Side-chain chemistry at a nanobody interface with a YdhG-like protein

The target, a YdhG-like domain-containing protein from Actinomycetota: MPRTVIDDYLDTVAPVPRATLEKLRQDLHSLLPGVEECISYGLPAFRHDGVVLAAFAAGKQFCSYYPMSGSVLSRIPEAERFEQTKGSLHFDHDRPLPKALVKKMVNERRRIELEKRAKRVKK

The starting nanobody: QVQLQESGGGLVQAGGSLRLSCAASGSTSNIEITDWDRQAPGKQRELVATILKDGNINYADSVKGRFTISRDNAKNTVYLQMNSLKPEDTAVYYCNAGAFNDDGDLEQYWGQGTQVTVSS

Residues are numbered sequentially along each chain, without an antibody scheme. All structures and outcomes were computed rather than measured, so every effect on binding is a prediction.

The site lay across several strands and loops of the target. In the binder's CDR1, Ile33 rested on target Tyr41 and Leu43. CDR2 met target Leu43 and Tyr66 through Leu52, while its Asp54 and Asn56 hydrogen-bonded to target Ser64 and Tyr66. In CDR3, Phe100 covered the target loops at Ser69, Gly70, Lys86 and Gly87, and binder Leu106 and Gln108 touched target Tyr41. Each design was built on and compared with the best so far, called the reference.

The first design carried L52M in CDR2 and was more likely to bind than the start, by the model. Methionine lay against target Leu43 and Tyr66, as leucine had, and binder Glu32 gained contact with target Gly87. The unbranched, flexible chain may have fitted this hydrophobic surface better, though its unchanged partners left the reason uncertain. This became the reference.

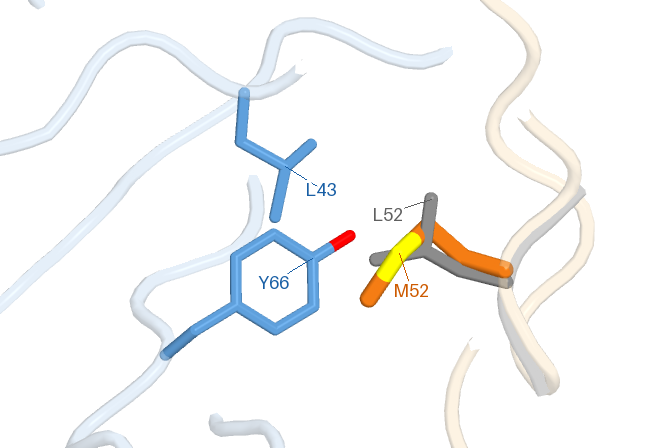
L52M beside target Leu43 and Tyr66, with the old side chain gray, the new one orange and target residues blue. Only one of the repeated predictions is pictured each time, with dashes for its possible hydrogen bonds; the text follows the consensus of the predictions, so the two can differ.

M52Y, at the same position, made predicted binding far less likely. Methionine had rested on target Leu43 and Tyr66, but with tyrosine the binder could not be placed reliably. A rigid ring was perhaps too bulky for the space. Met52 stayed.

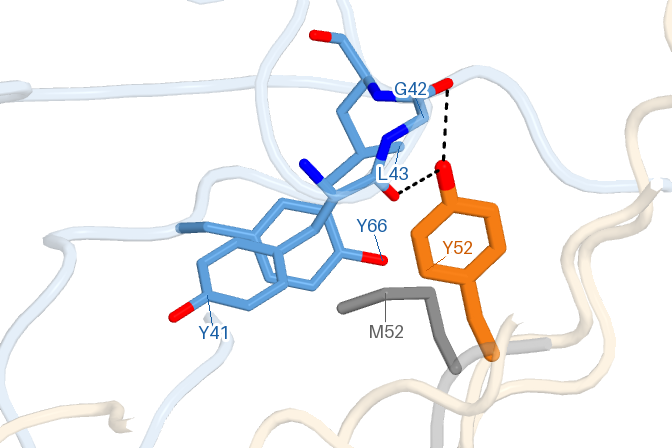
M52Y with target Tyr41, Gly42, Leu43 and Tyr66.

With D54E/G98A, in CDR2 and CDR3, the model judged the nanobody less likely to bind. Glu54 kept aspartate's hydrogen bonds to target Ser64 and Tyr66 and added contact with Phe62 and His90. Ala98 met target Tyr41, which glycine had only grazed. More contact thus brought no benefit, and neither mutation could be blamed alone. Both were dropped.

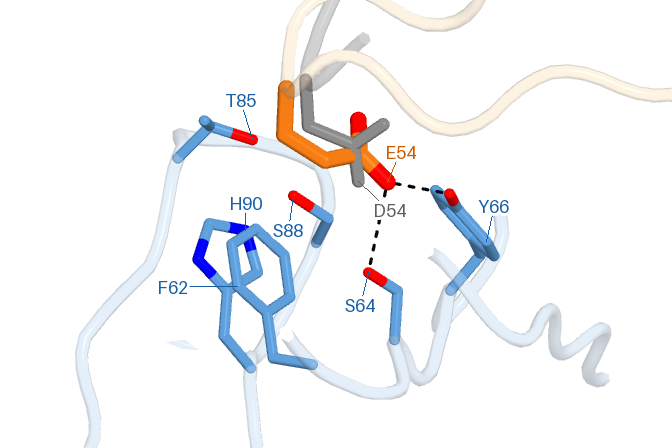
D54E among target Phe62, Ser64, Tyr66 and His90.

N56K/D105E, also in CDR2 and CDR3, left the design far less likely to bind in the model. Asn56 had touched target Ala57 and hydrogen-bonded to Ser64, Tyr66 and the Gly59 backbone, while Asp105 had formed a salt bridge with target Lys116. No trustworthy complex emerged. Long, charged lysine may have suited that polar network poorly, but its effect was not isolated. The reference stood.

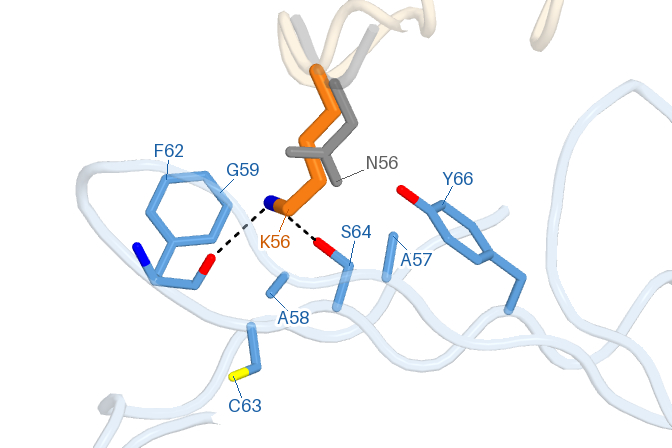
N56K near target Ala57, Gly59, Ser64 and Tyr66.

The next design, N56F/L106F, was predicted to be much less likely to bind and was discarded. Its position on the target was uncertain, leaving no new contacts to inspect. Phenylalanine could not supply the side-chain hydrogen bonds of binder Asn56, and a ring replacing CDR3 Leu106 might also have disturbed the fit against target Tyr41.

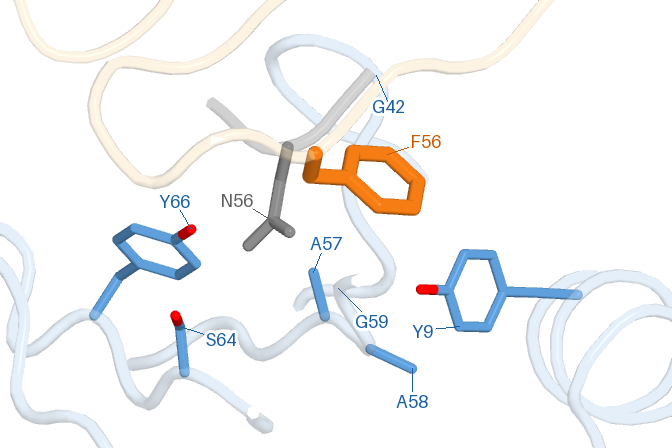
N56F with target Ala57, Gly59, Ser64 and Tyr66.

After E32D/M52S, in CDR1 and CDR2, the computed likelihood of binding fell sharply. Glu32 had touched target Gly87, and Met52 had covered target Leu43 and Tyr66. With both shortened, no dependable binding arrangement was found. Small, polar serine may have left the hydrophobic patch uncovered, although Asp32 could also have contributed. Neither was kept.

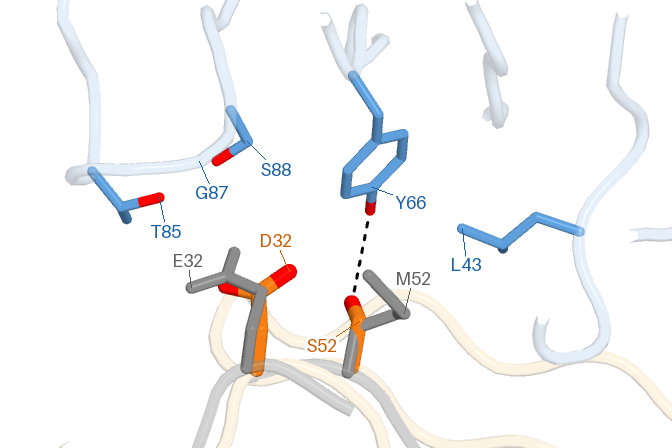
E32D/M52S with target Leu43, Tyr66 and Gly87.

N56Q alone made the nanobody far more likely to bind, by the model. Glutamine kept the contact with target Ala57 and the hydrogen bonds to Ser64 and the Gly59 backbone, but bonded to the Phe62 backbone instead of Tyr66. Binder Thr50 also came against target Gly42, and binder Asn58 against target Tyr9. An extra methylene probably let the same neutral amide reach better-placed partners. This design became the reference.

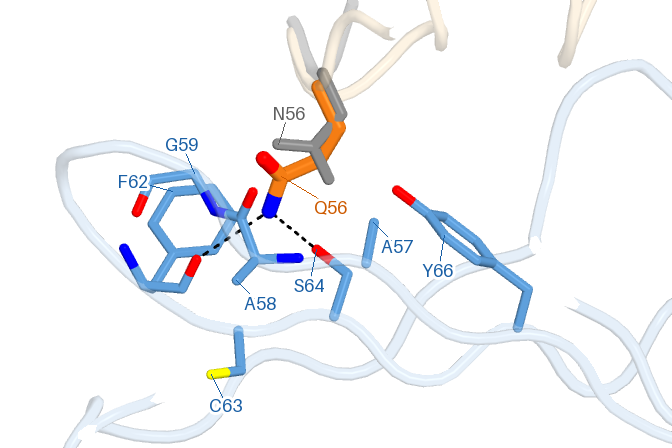
N56Q beside target Ala57, Gly59, Phe62 and Ser64.

D35W/F100W/G104D, spanning CDR1 and CDR3, raised the modelled likelihood of binding. Trp35 lay on target Tyr41, as aspartate had, and Trp100 added target Met68 to phenylalanine's contacts. Asp104 preserved glycine's backbone hydrogen bond with target Gly70, adding a hydrogen bond to Ser71 and a salt bridge with Lys86. Elsewhere, binder Asp54 and Gln56 gained contact with target Ser88 and Ala58 respectively, while binder Glu32, Asp103 and Gln108 lost interactions. The new charge pair was a plausible contributor, but the mutations were not separated. All three entered the reference.

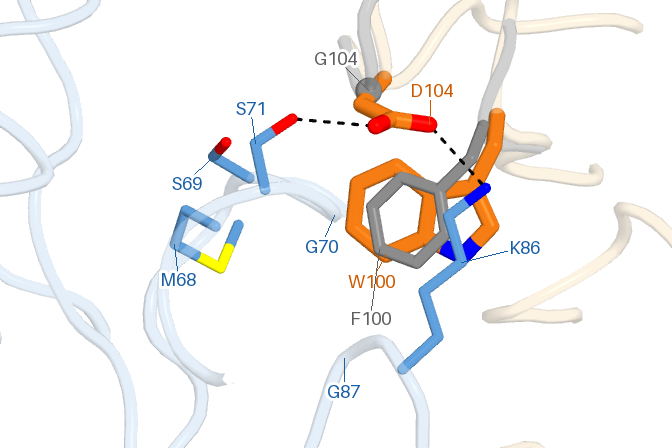
F100W/G104D with target Met68, Gly70, Ser71 and Lys86.

The model rated D54N/G98F far less likely to bind, and the reference was unchanged. Asn54 retained hydrogen bonds to target Ser64, Tyr66 and His90 but no longer fitted closely against Tyr66 and Ser88. Phe98 pressed on target Tyr41, while binder Leu106 lost that partner and binder Gln56 lost target Ala57 and Ala58. The missing charge, crowding by the new ring, or both could have been responsible.

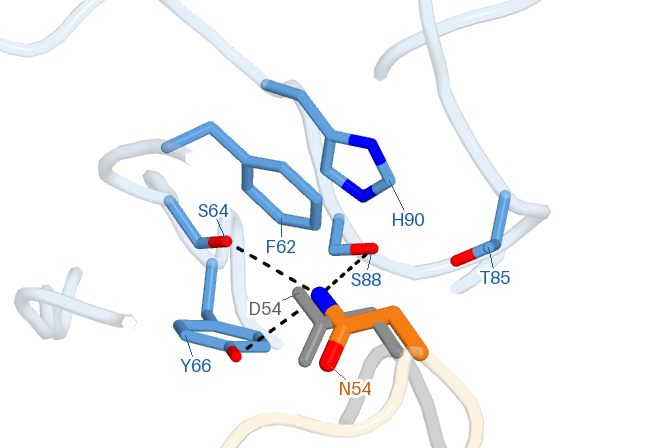
D54N among target Ser64, Tyr66, Ser88 and His90.

Q56E, in CDR2, was much less likely to bind according to the model. Of glutamine's interactions with target Ala57, Ala58, Gly59, Phe62 and Ser64, glutamate retained only the hydrogen bond to the Gly59 backbone. The two side chains are nearly the same shape, so the likely causes were the loss of a hydrogen-bond donor and the cost of partly burying a charge. Gln56 remained.

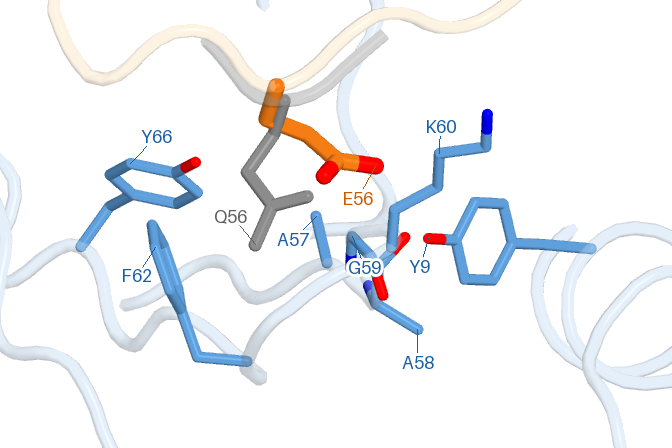
Q56E near target Ala57, Ala58, Gly59 and Phe62.

With E107D/Q108K in CDR3, predicted binding was about as likely as before. Neither acid at binder position 107 held a lasting contact with the target. Lys108 leaned on target Tyr41, which glutamine had merely brushed, but the pair offered no clear advantage and was not carried forward.

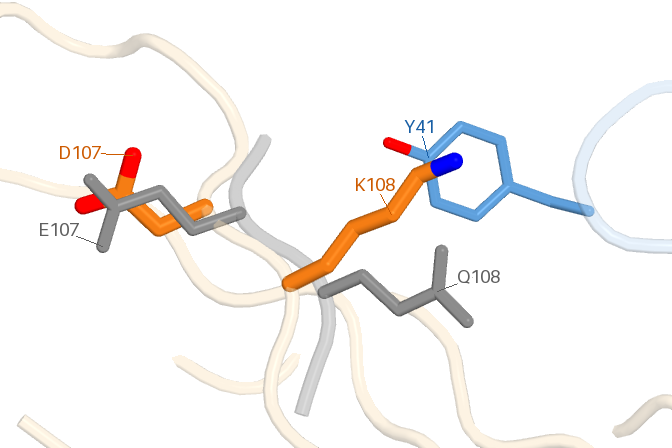
E107D/Q108K with target Tyr41.

D54W, in CDR2, cut the modelled likelihood of binding steeply and was set aside. Tryptophan touched target Phe62, Ser64, Thr85 and His90 and hydrogen-bonded to Ser88, but gave up aspartate's hydrogen bonds to Ser64, Tyr66 and His90. Nearby, binder Gln56 exchanged its bonds to the target Gly59 and Phe62 backbones for one to Ala58, and binder Met52 left target Leu43. The large ring appeared to unsettle its neighbours as well as its own site.

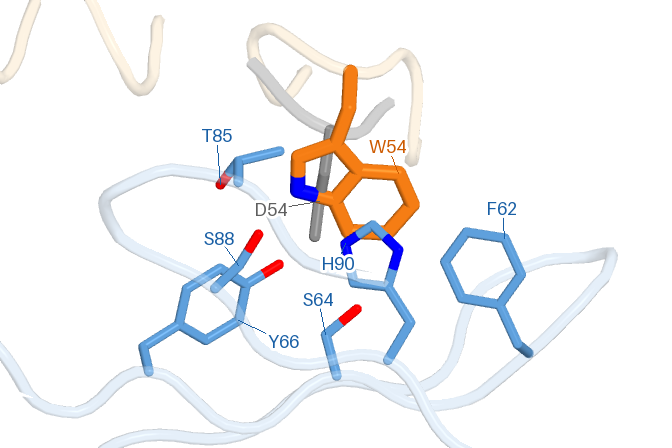
D54W among target Phe62, Ser64, Thr85, Ser88 and His90.

N58F/W100F, which put a ring in CDR2 and restored the starting residue in CDR3, was more likely to bind, by the model. Asn58 had reached only target Tyr9, whereas Phe58 also covered Leu43, Pro44 and Ala57. Phe100 kept tryptophan's loop contacts except target Met68, which binder Leu106 picked up, and framework Leu47 of the binder met target Ile39. Covering a hydrophobic patch with Phe58 was a plausible explanation, though the reversion might have helped too. This became the reference.

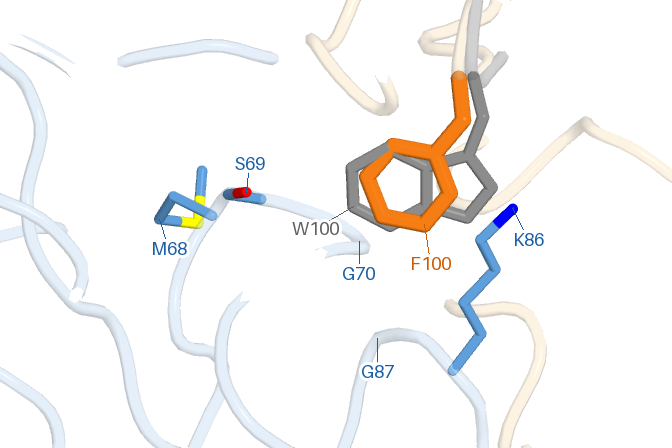
W100F beside target Met68, Ser69, Gly70, Lys86 and Gly87.

For L106P in CDR3, the prediction was that binding became far less likely. Proline kept leucine's contacts with target Tyr41 and Met68, including the backbone hydrogen bond to Tyr41, so local contacts did not explain the result. Its constrained backbone may have shifted the wider fit, since binder Leu47, Thr50 and Asp54 each lost an interaction while Glu32 and Met52 gained others. Leucine was retained.

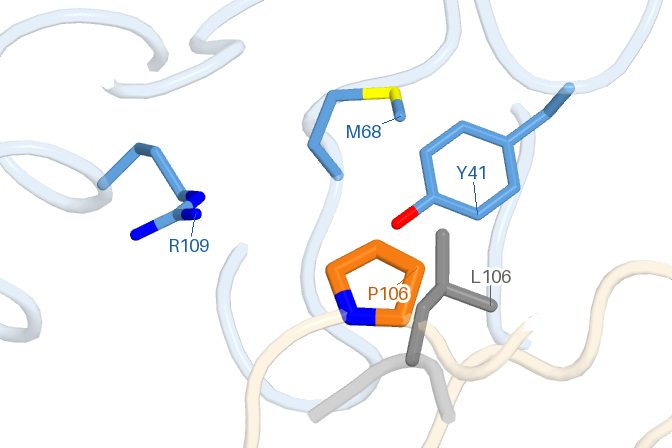
L106P with target Tyr41, Met68 and Arg109.

D54I, in CDR2, gave a design that the model considered much less likely to bind. Isoleucine lay against target Phe62, Tyr66 and His90 but could not make aspartate's hydrogen bonds to Ser64, Tyr66 and His90. Binder Gln56 also traded its bond to the target Gly59 backbone for one to Tyr66. Hydrophobic contact seemed a poor substitute for the polar network, and Asp54 stayed.

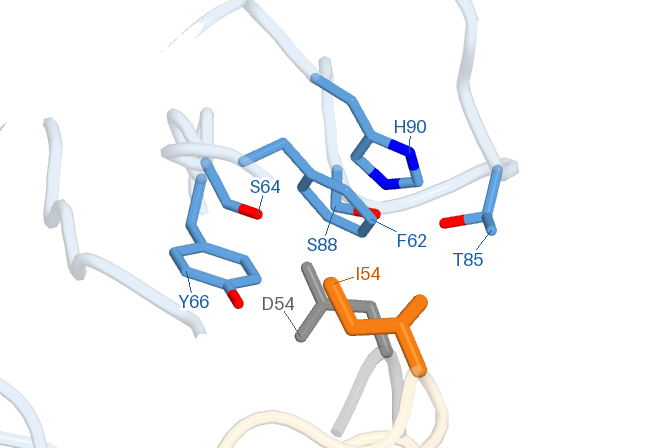
D54I among target Phe62, Ser64, Tyr66 and His90.

E32K/D105G, in CDR1 and CDR3, was computed to be far less likely to bind and was not adopted. Binder position 32 only skimmed the target with either side chain. Glycine at 105 removed the salt bridge with target Lys116, while binder Lys64 gained contact with target Thr12. The lost charge pair was the most evident candidate, but a more flexible loop or the new Lys32 near target Lys86 could also have mattered.

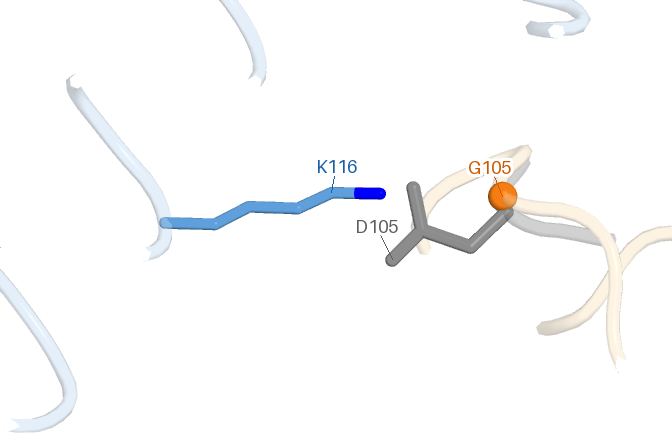
D105G with target Lys116.

The best design overall was the one produced by N58F/W100F. It differed from the start by D35W/L52M/N56Q/N58F/G104D and was far more likely to bind, by the model, with a confidently predicted interface.

Its sequence: QVQLQESGGGLVQAGGSLRLSCAASGSTSNIEITWWDRQAPGKQRELVATIMKDGQIFYADSVKGRFTISRDNAKNTVYLQMNSLKPEDTAVYYCNAGAFNDDDDLEQYWGQGTQVTVSS

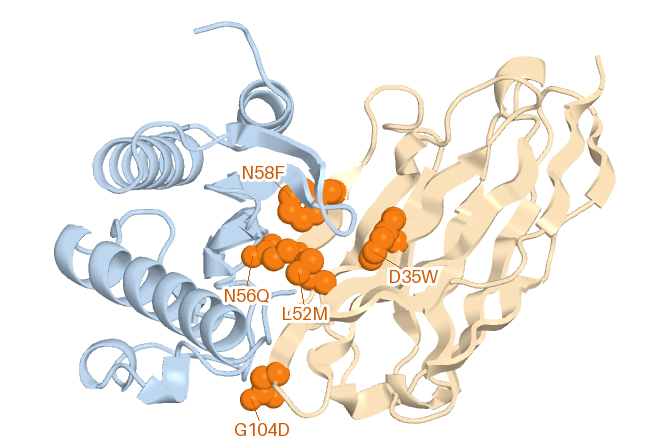
The whole final complex, with the target pale blue, the binder pale orange and side chains that differ from the start as orange spheres.

The predictions favored a precise polar centre in the binder's CDR2. Position 54 was best as aspartate, bonding to target Ser64, Tyr66 and His90, and position 56 as glutamine, whose neutral amide reached target Ser64 and the Gly59 and Phe62 backbones. Hydrophobic side chains surrounded this centre: flexible Met52 on target Leu43 and Tyr66, Phe58 by target Tyr9 and Pro44, and binder Ile33, Trp35 and Leu106 around target Tyr41. In CDR3, the favored designs placed an aromatic ring at 100 over the target loops, with Asp104 and Asp105 facing target Lys86 and Lys116. Support for binder Trp35, Phe58 and Asp104 came only from combined mutations.

The predictions argued most directly against tyrosine at binder position 52, tryptophan or isoleucine at 54, glutamate at 56 and proline at 106. Designs that put serine at 52, made other replacements at 54 or 56, enlarged Gly98 or replaced Asp105 also fared worse, though always with a second mutation. Added contact alone was not enough, and the model favored designs that gained it while preserving the hydrogen bonds of CDR2.